The target is a periplasmic protein from Nautilia: MKKIFSLSILVIFAFAFNVNQTYTCETLGLSFKENNKTYNIPNNEKTKAQLQKTLKALYAVKIKPQDKSLVIYVDNKSDTLDFVKMVDNKVPLYKTKASDLFILTDPKSSQIGISIPAQKMIIYYQCK

The starting binder is a 112-residue nanobody (VHH): EVQLVESGGGLVQAGGSLRLSCVASGIGYNLAAAAWYRQPPGNERDWVATIIYTLKSYADSVKGRFTVSRDNAKNTLYLQMNSLEPEDTATYYCWDLINNIWGQGTLVTVSS

Predicted starting complex, target first:
């Protein structure tokens, strides 16, 4: 019983995105669907060079969480995404006004996903 | 066992065109993330082009002349090479970057 409470407390305090703090996020890889099959391209020693070549500025991005929005920086450009809802009551979802781009954030793992539904593609990132 | 087999190489005059193919064998196998490399005679293997899904990138030396593409129905990767130059002479290799599998290569010779 006591181990369960202690572990829960540690998990709660381990990972959080701070408002107005800028985080640097490097890709963990990407996934996409083609012909009803899901493909995952992890970022590792064998794939890194090719992911850098093909993702270009999207290989690493910065984010700045705000009270009800999220600022993303890609190359020398920024965009502000509005909070939409909590997915499964745990994961904040953000959306741009001008495009079909969504950002899912996971404060517990300090990870984000950039979803591009028109291409059936998600790019995953580890932030720090 | 999966194998990658390149074809379409040969002798061509400068200014000419060739289309290379890389066919992947194997049930359920798909070339979703792959690259073309080339090895000029007596030199190391150089990167030429990469395709990951719809994302493409090219070496500066081939930009505007070469185009990489995929035909998912045929499980085939293509390299369209236009405006060929003698410096493009090399053995061209297909590489599956997910499974780390290389083909055996196809020789392209561009004569002046």

The site spans target strands carrying Phe32, Glu34, Tyr39 and Ile41, a helix carrying Gln50, Lys53 and Thr54, the loop before that helix, and a patch around Gln119 and Met121. The binder's CDR1 lies against the strands, CDR2 reaches the strands, helix and Gln119 patch, and CDR3 meets target Ile41, Lys46, Thr47 and Gln50. Framework residues join in, including binder Tyr37 and Trp47 at the helix. Numbering is sequential along each chain and follows no antibody scheme.

Nothing here has been measured: all structures and effects on binding are computed predictions. Each variant is built from, and compared with, the incumbent, meaning the best design so far.

## Variant 1: positions 53 and 54

Binder Tyr53 to Arg and Thr54 to Asp together increase predicted affinity. Like the tyrosine, Arg53 rests against target Phe32 and Gln119 and hydrogen-bonds to the Gln119 backbone. It adds a bond to the backbone of target Lys33, though it sits near the like-charged Lys120. Binder position 54 only grazes Gln119 before and after. Arginine's long stem and hydrogen-bonding tip plausibly suit this mixed surface, but the mutations are not separated here. Both are carried forward in the new incumbent.

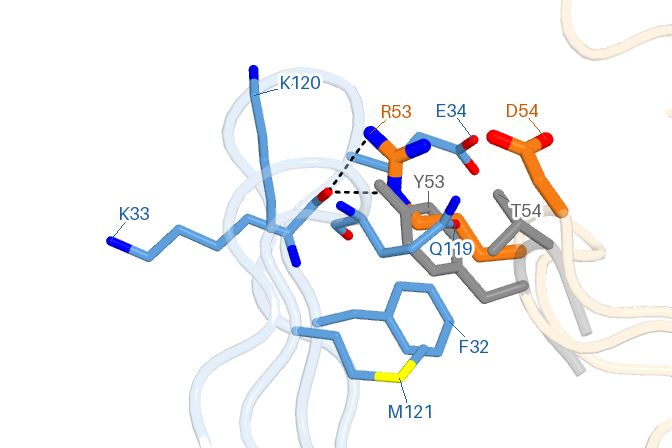
Tyr53 to Arg and Thr54 to Asp near target Phe32, Lys33 and Gln119, with old side chains gray, new ones orange and target residues blue. The close-ups each come from a single predicted structure, whose polar contacts are dashed; the description keeps to bonds found in a majority of the models.

## Variant 2: positions 53 and 95

With binder Arg53 to Trp and Trp95 to Thr, predicted binding is much weaker. No reliable pose emerges, so only the old contacts offer clues. Tryptophan probably cannot reproduce arginine's bonds to the backbone of target Lys33 and Gln119, while threonine lacks the broad ring that CDR3 lays against target Gln50. The incumbent stays.

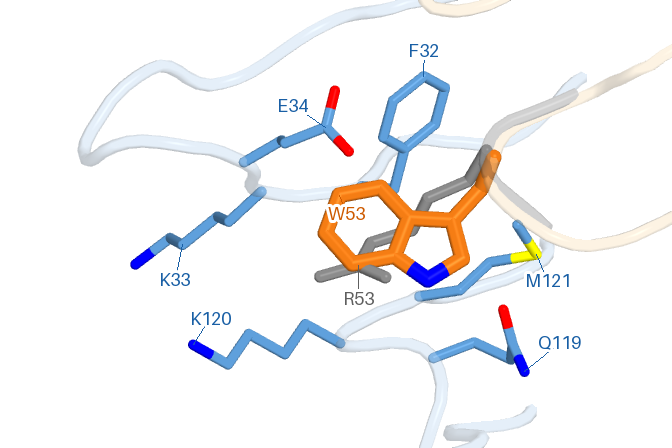
Arg53 to Trp, superimposed on the earlier design's pose, near target Phe32, Lys33 and Gln119.

## Variant 3: positions 30 and 53

Changing binder Asn30 to Ser and Arg53 to Gly sharply decreases predicted affinity. In CDR1, Ser30 keeps the hydrogen bond to target Tyr39 but loses the packing. Gly53 merely brushes target Phe32 and Glu34, and binder Asp54 now lies close to the negative Glu34. Lost packing, lost bonds and charge repulsion could all contribute, and neither mutation is kept.

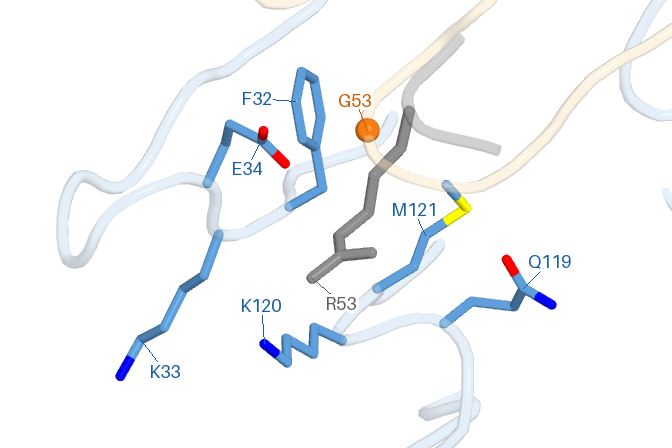
Arg53 to Gly beside target Phe32, Glu34 and Gln119.

## Variant 4: positions 33 and 53

The pairing of binder Ala33 to Val and Arg53 to Lys is predicted to be damaging. Val33 gains packing against target Phe32 and Ile41, although binder Ile98 loses its own contact with Ile41. Lys53 still lies against target Phe32 and Gln119 but makes neither of arginine's backbone bonds. This suggests that positive charge alone cannot replace arginine's branched tip. The pair is dropped.

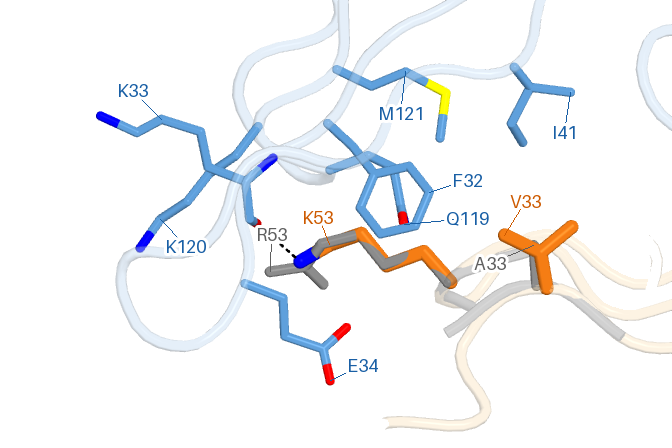
Arg53 to Lys and Ala33 to Val with target Phe32, Ile41 and Gln119.

## Variant 5: positions 54 and 56

Binder Asp54 to Thr and Lys56 to Thr are predicted to be tolerated, with essentially no change. The restored Thr54 hydrogen-bonds to target Gln119, while binder position 56 gives up only a glancing contact with target Lys56. Both positions seem permissive, which hints that arginine matters more in the first variant. With no gain, the incumbent stands.

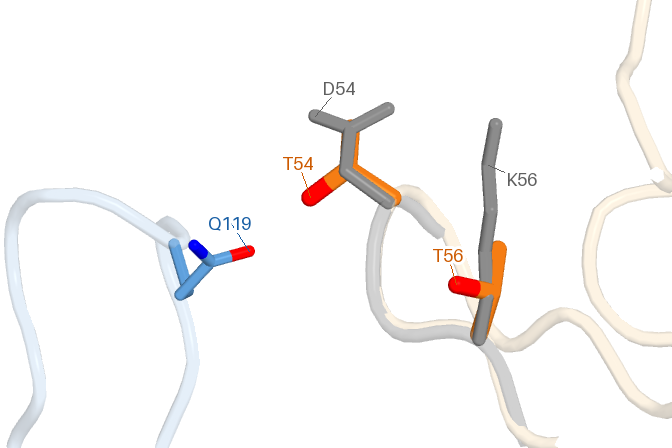
Asp54 to Thr and Lys56 to Thr, shown with target Gln119.

## Variant 6: positions 57 and 100

Predicted affinity falls steeply on changing binder Ser57 to Tyr and Asn100 to Arg. The complex cannot be modelled with confidence. In the incumbent, which stays, Ser57 fits against target Lys53 and hydrogen-bonds to target Thr54, while Asn100 touches target Lys46. Tyrosine may crowd the helix, and arginine may be repelled by Lys46.

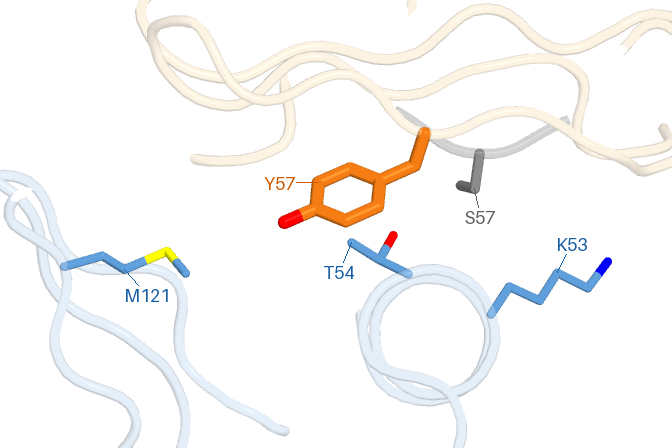
Ser57 to Tyr near target Lys53, Thr54 and Met121.

## Variant 7: positions 97 and 100

In the binder's CDR3, Leu97 to Tyr and Asn100 to Arg make predicted binding far weaker. The new contacts are unknown because the pose is uncertain. Leu97 nestles against target Ile41 and Gln50, where a longer, rigid ring may not fit, and arginine again replaces a neighbour of the positive target Lys46. Both mutations are discarded.

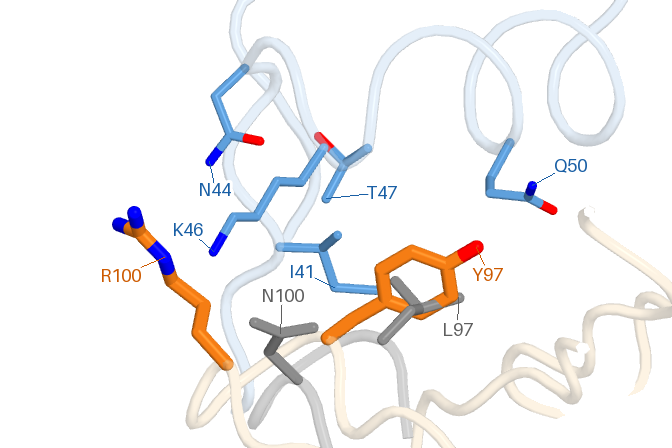
Leu97 to Tyr and Asn100 to Arg with target Ile41, Lys46 and Gln50.

## Variant 8: positions 57 and 98

This variant takes binder Ser57 to Asn and Ile98 to Val, and predicted affinity decreases. Asn57 only skims the target helix, without serine's hydrogen bond to target Thr54. Val98, a carbon smaller than isoleucine, still meets target Tyr39 but no longer reaches Ile41. Even these conservative mutations appear to loosen the fit, and the incumbent remains.

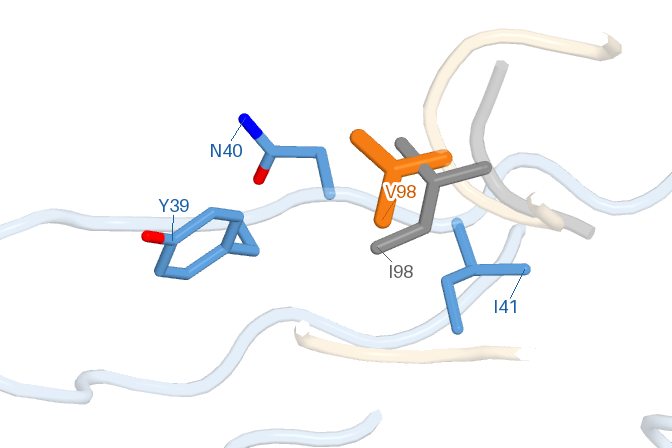
Ile98 to Val beside target Tyr39, Asn40 and Ile41.

## Variant 9: positions 53 and 97

Binder Arg53 to Tyr with Leu97 to Pro is predicted to be severely damaging. No trustworthy pose results, and the pair is dropped. The starting design docks with Tyr53, so proline is a natural suspect: it constrains the backbone and could disturb CDR3 where leucine meets target Ile41 and Gln50. Losing arginine may add to the cost.

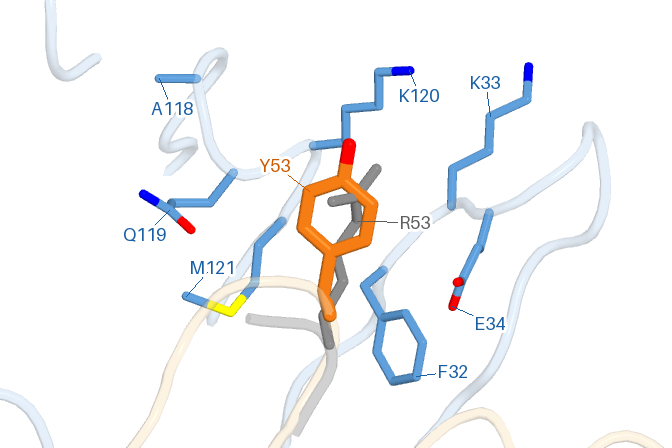
Arg53 to Tyr among target Phe32, Glu34 and Gln119.

## Variant 10: positions 28 and 55

Predicted binding is weaker after binder Gly28 to Asn and Leu55 to Arg. Position 28 loses its backbone hydrogen bond to target Lys37. Arg55 hydrogen-bonds to target Gln119 but gives up leucine's packing there and against target Met121, suggesting that this patch prefers a hydrophobic partner. Neither mutation goes forward.

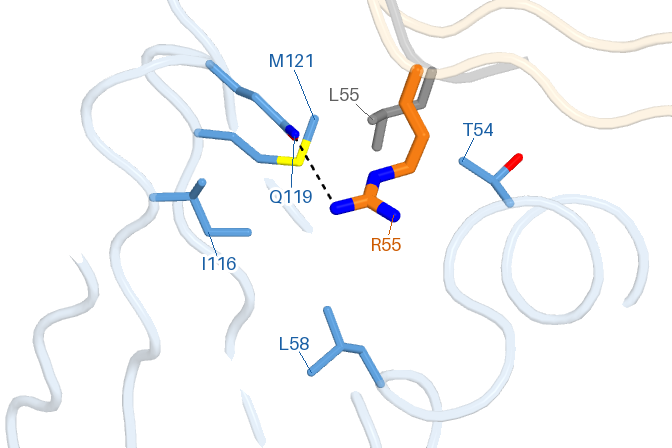
Leu55 to Arg near target Thr54, Gln119 and Met121.

## Variant 11: positions 50 and 97

Mutating binder Thr50 to Tyr and Leu97 to Tyr greatly decreases predicted affinity. The variant has no dependable placement on the target. Both original residues sit against target Gln50, and Thr50 also hydrogen-bonds to it, so the larger rings may overfill the space around that glutamine. The incumbent holds.

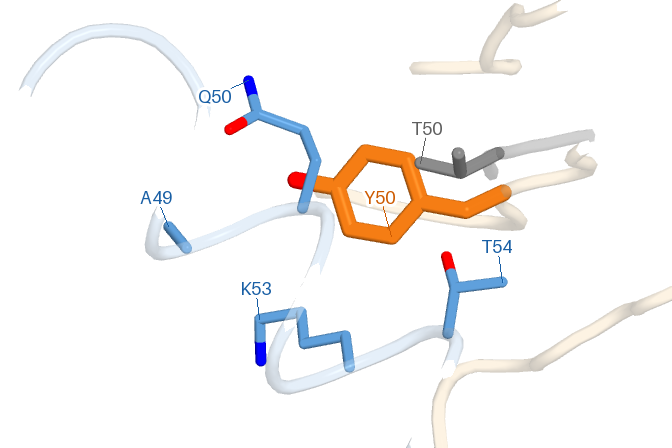
Thr50 to Tyr with target Gln50, Lys53 and Thr54.

## Variant 12: positions 33 and 57

With binder Ala33 to Phe and Ser57 to Asn, predicted binding is much weaker. The pose is too uncertain to read, and the variant is set aside. Ala33 only grazes target Ile41, but a light contact need not mean there is room for a ring. Asn57 may also forfeit the bond to target Thr54, as in variant 8.

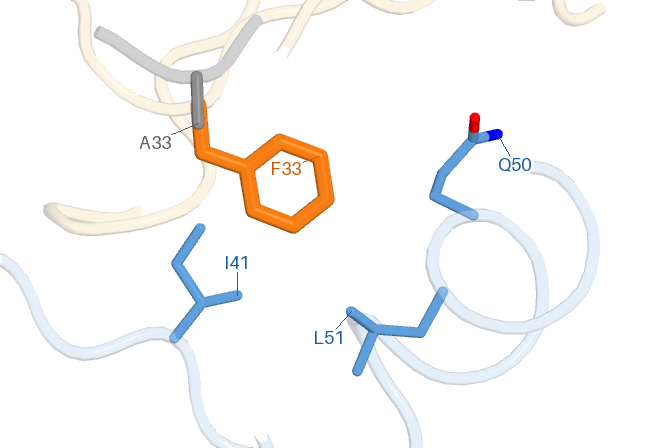
Ala33 to Phe near target Ile41, Gln50 and Leu51.

## Variant 13: positions 35 and 100

Binder Ala35 to Gly and Asn100 to Arg are predicted to be highly damaging. No credible complex emerges, and neither is kept. Ala35 hardly meets target Gln50, so glycine might instead act by loosening the binder's fold. Arg100 has now accompanied three large losses, consistent with repulsion from target Lys46, though always alongside another mutation.

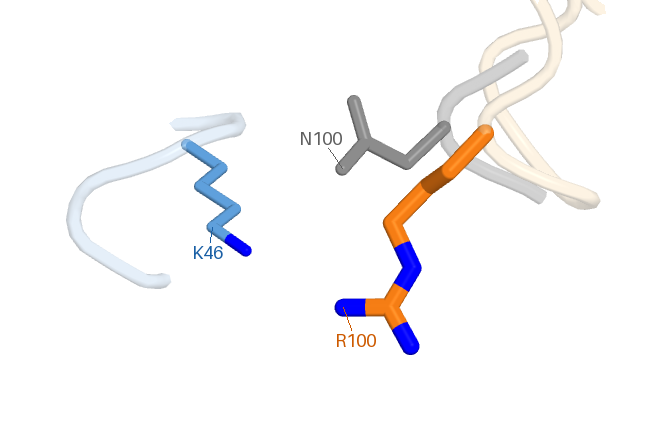
Asn100 to Arg beside target Lys46.

## Variant 14: positions 52 and 97

Changing binder Ile52 to Val and Leu97 to Glu brings a large decrease in predicted affinity. Val52 retains target Phe32 and Thr54 but loses Ile41. Glu97 keeps leucine's neighbours, target Ile41 and Gln50, yet placing a charge against hydrophobic Ile41 is probably costly. Binder Arg53 gains a salt bridge to target Glu34, while binder Trp47 and Ser57 lose hydrogen bonds to the helix. The incumbent stays.

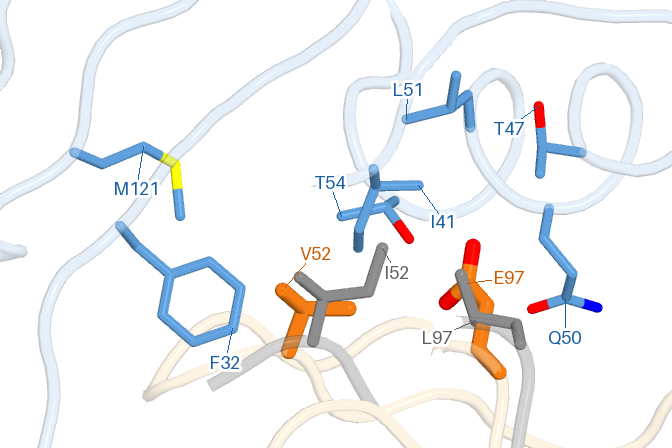
Ile52 to Val and Leu97 to Glu with target Phe32, Ile41, Gln50 and Thr54.

## Variant 15: positions 28 and 30

In the binder's CDR1, Gly28 to Glu and Asn30 to Trp weaken predicted binding. Despite its opposite charge, Glu28 forms no salt bridge with target Lys37, and the backbone bond disappears, as it does with asparagine. Perhaps that bond needs glycine's flexibility. Trp30 lies against target Asn35 and Tyr39 but loses the hydrogen bond to Tyr39. Both are dropped.

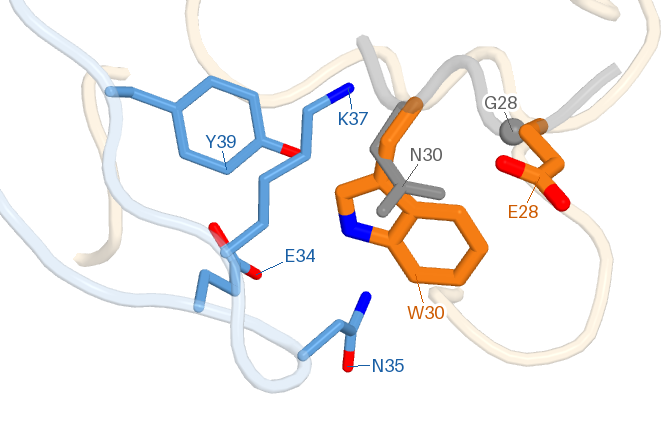
Asn30 to Trp and Gly28 to Glu near target Asn35, Lys37 and Tyr39.

## Variant 16: positions 55 and 100

With binder Leu55 to Phe and Asn100 to Tyr, predicted binding is stronger. Phe55 keeps target Gln119 and Met121 and trades target Thr54 for the more hydrophobic Leu58. Tyr100 preserves contact with target Lys46, adds Thr47 and hydrogen-bonds to Asn44. Meanwhile, binder Arg53 exchanges its bond to the target Lys33 backbone for a salt bridge with Glu34, and no longer sits close to Lys120. Both rings seem to reach additional surface, though their contributions cannot be separated. This variant becomes the incumbent.

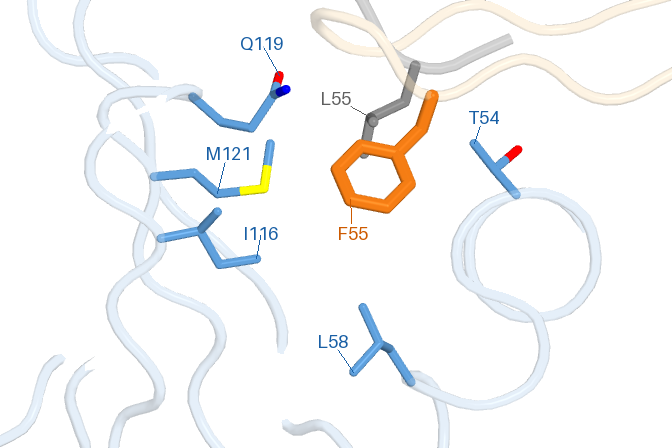
Leu55 to Phe among target Leu58, Gln119 and Met121.

## Variant 17: positions 57 and 98

Binder Ser57 to Ala and Ile98 to Thr decrease predicted affinity. Ala57 still touches target Lys53 and Thr54 but has no hydroxyl for the hydrogen bond. Thr98 still meets target Tyr39 and Ile41, but offers them a smaller, more polar surface. The neighbours are the same while the chemical match is probably poorer, and neither mutation is kept.

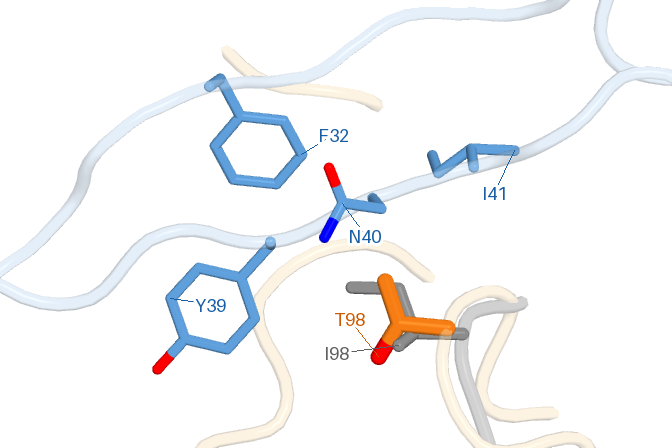
Ile98 to Thr beside target Phe32, Tyr39 and Ile41.

## Variant 18: positions 32 and 100

Combining binder Ala32 to Met with Tyr100 to Ile is predicted to be damaging. Met32 adds target Glu34 to alanine's contacts with Phe32 and Tyr39. Ile100, however, only brushes target Thr47, losing the bond to Asn44 and the packing against Lys46, and binder Trp47 lets go of target Gln50. The missing tyrosine is a plausible cause, as is a shift forced by methionine. The incumbent remains.

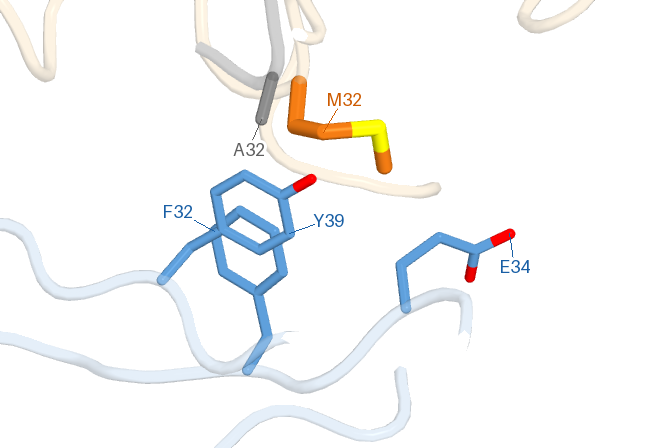
Ala32 to Met with target Phe32, Glu34 and Tyr39.

## Variant 19: positions 53 and 55

Reverting binder Arg53 to Tyr and Phe55 to Leu makes predicted binding far weaker. Tyr53 touches target Phe32, Glu34 and Gln119 but lacks the salt bridge and backbone bond. Leu55 falls short of target Leu58, and binder Asp54 loses the hydrogen bonds and packing it has with Gln119 in the incumbent. Since Tyr100 is unchanged, this CDR2 pair appears important in its own right. The reversions are discarded.

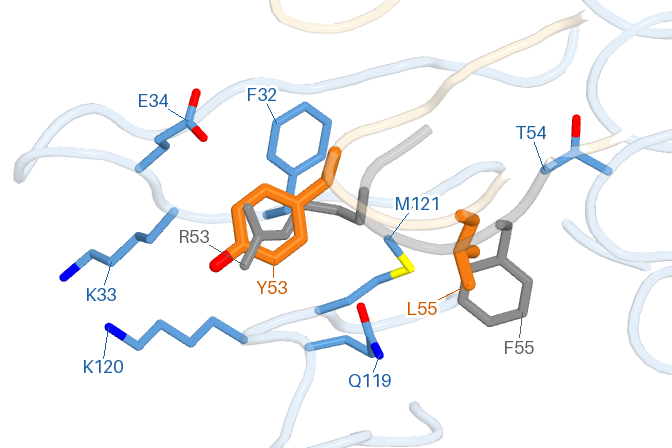
Arg53 to Tyr and Phe55 to Leu near target Phe32, Glu34, Gln119 and Met121.

## The final design and what the target wants

The best design overall is variant 16: EVQLVESGGGLVQAGGSLRLSCVASGIGYNLAAAAWYRQPPGNERDWVATIIRDFKSYADSVKGRFTVSRDNAKNTLYLQMNSLEPEDTATYYCWDLINYIWGQGTLVTVSS

It carries Tyr53 to Arg, Thr54 to Asp, Leu55 to Phe and Asn100 to Tyr. Its predicted binding is stronger than that of the starting nanobody, and its interface is modelled with moderate confidence.

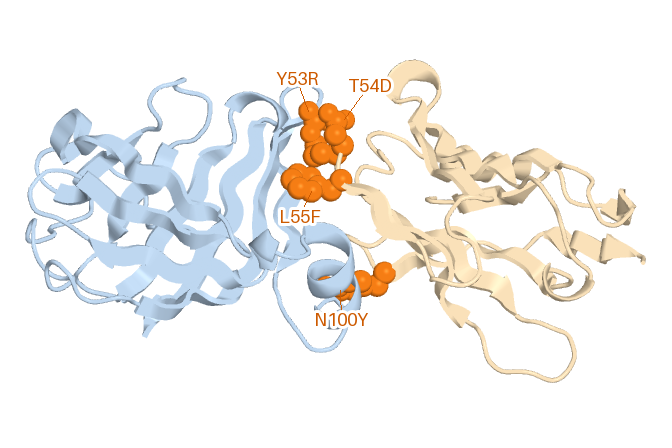
The whole final complex, with the target pale blue, the binder pale orange and side chains that differ from the start as orange spheres.

Because the mutations come in pairs, preferences at single positions are inferences. The predictions favor a CDR2 with arginine at 53, lying along target Phe32 while engaging Glu34 and the Gln119 backbone, and phenylalanine at 55, against target Leu58 and Met121. In CDR3 they favor tyrosine at 100, which both packs and hydrogen-bonds along the target loop from Asn44 to Thr47.

Around target Ile41, they favor keeping binder Ile52, Leu97 and Ile98 aliphatic and at their present size. Binder Thr50 and Ser57 supply small hydroxyl side chains for target Gln50 and Thr54, supported by framework Tyr37 and Trp47. Binder Gly28 and Asn30 hold hydrogen bonds to target Lys37 and Tyr39, while binder positions 54 and 56 appear to allow some freedom.

The predictions argue against bulky rings at binder positions 33, 50, 57 and 97, charged residues at 55 and 97, proline at 97, arginine at 100 and any of the tested replacements for Arg53. They favor adding size where a side chain can reach further across the target while the close fit around target Ile41 and Gln50 is preserved.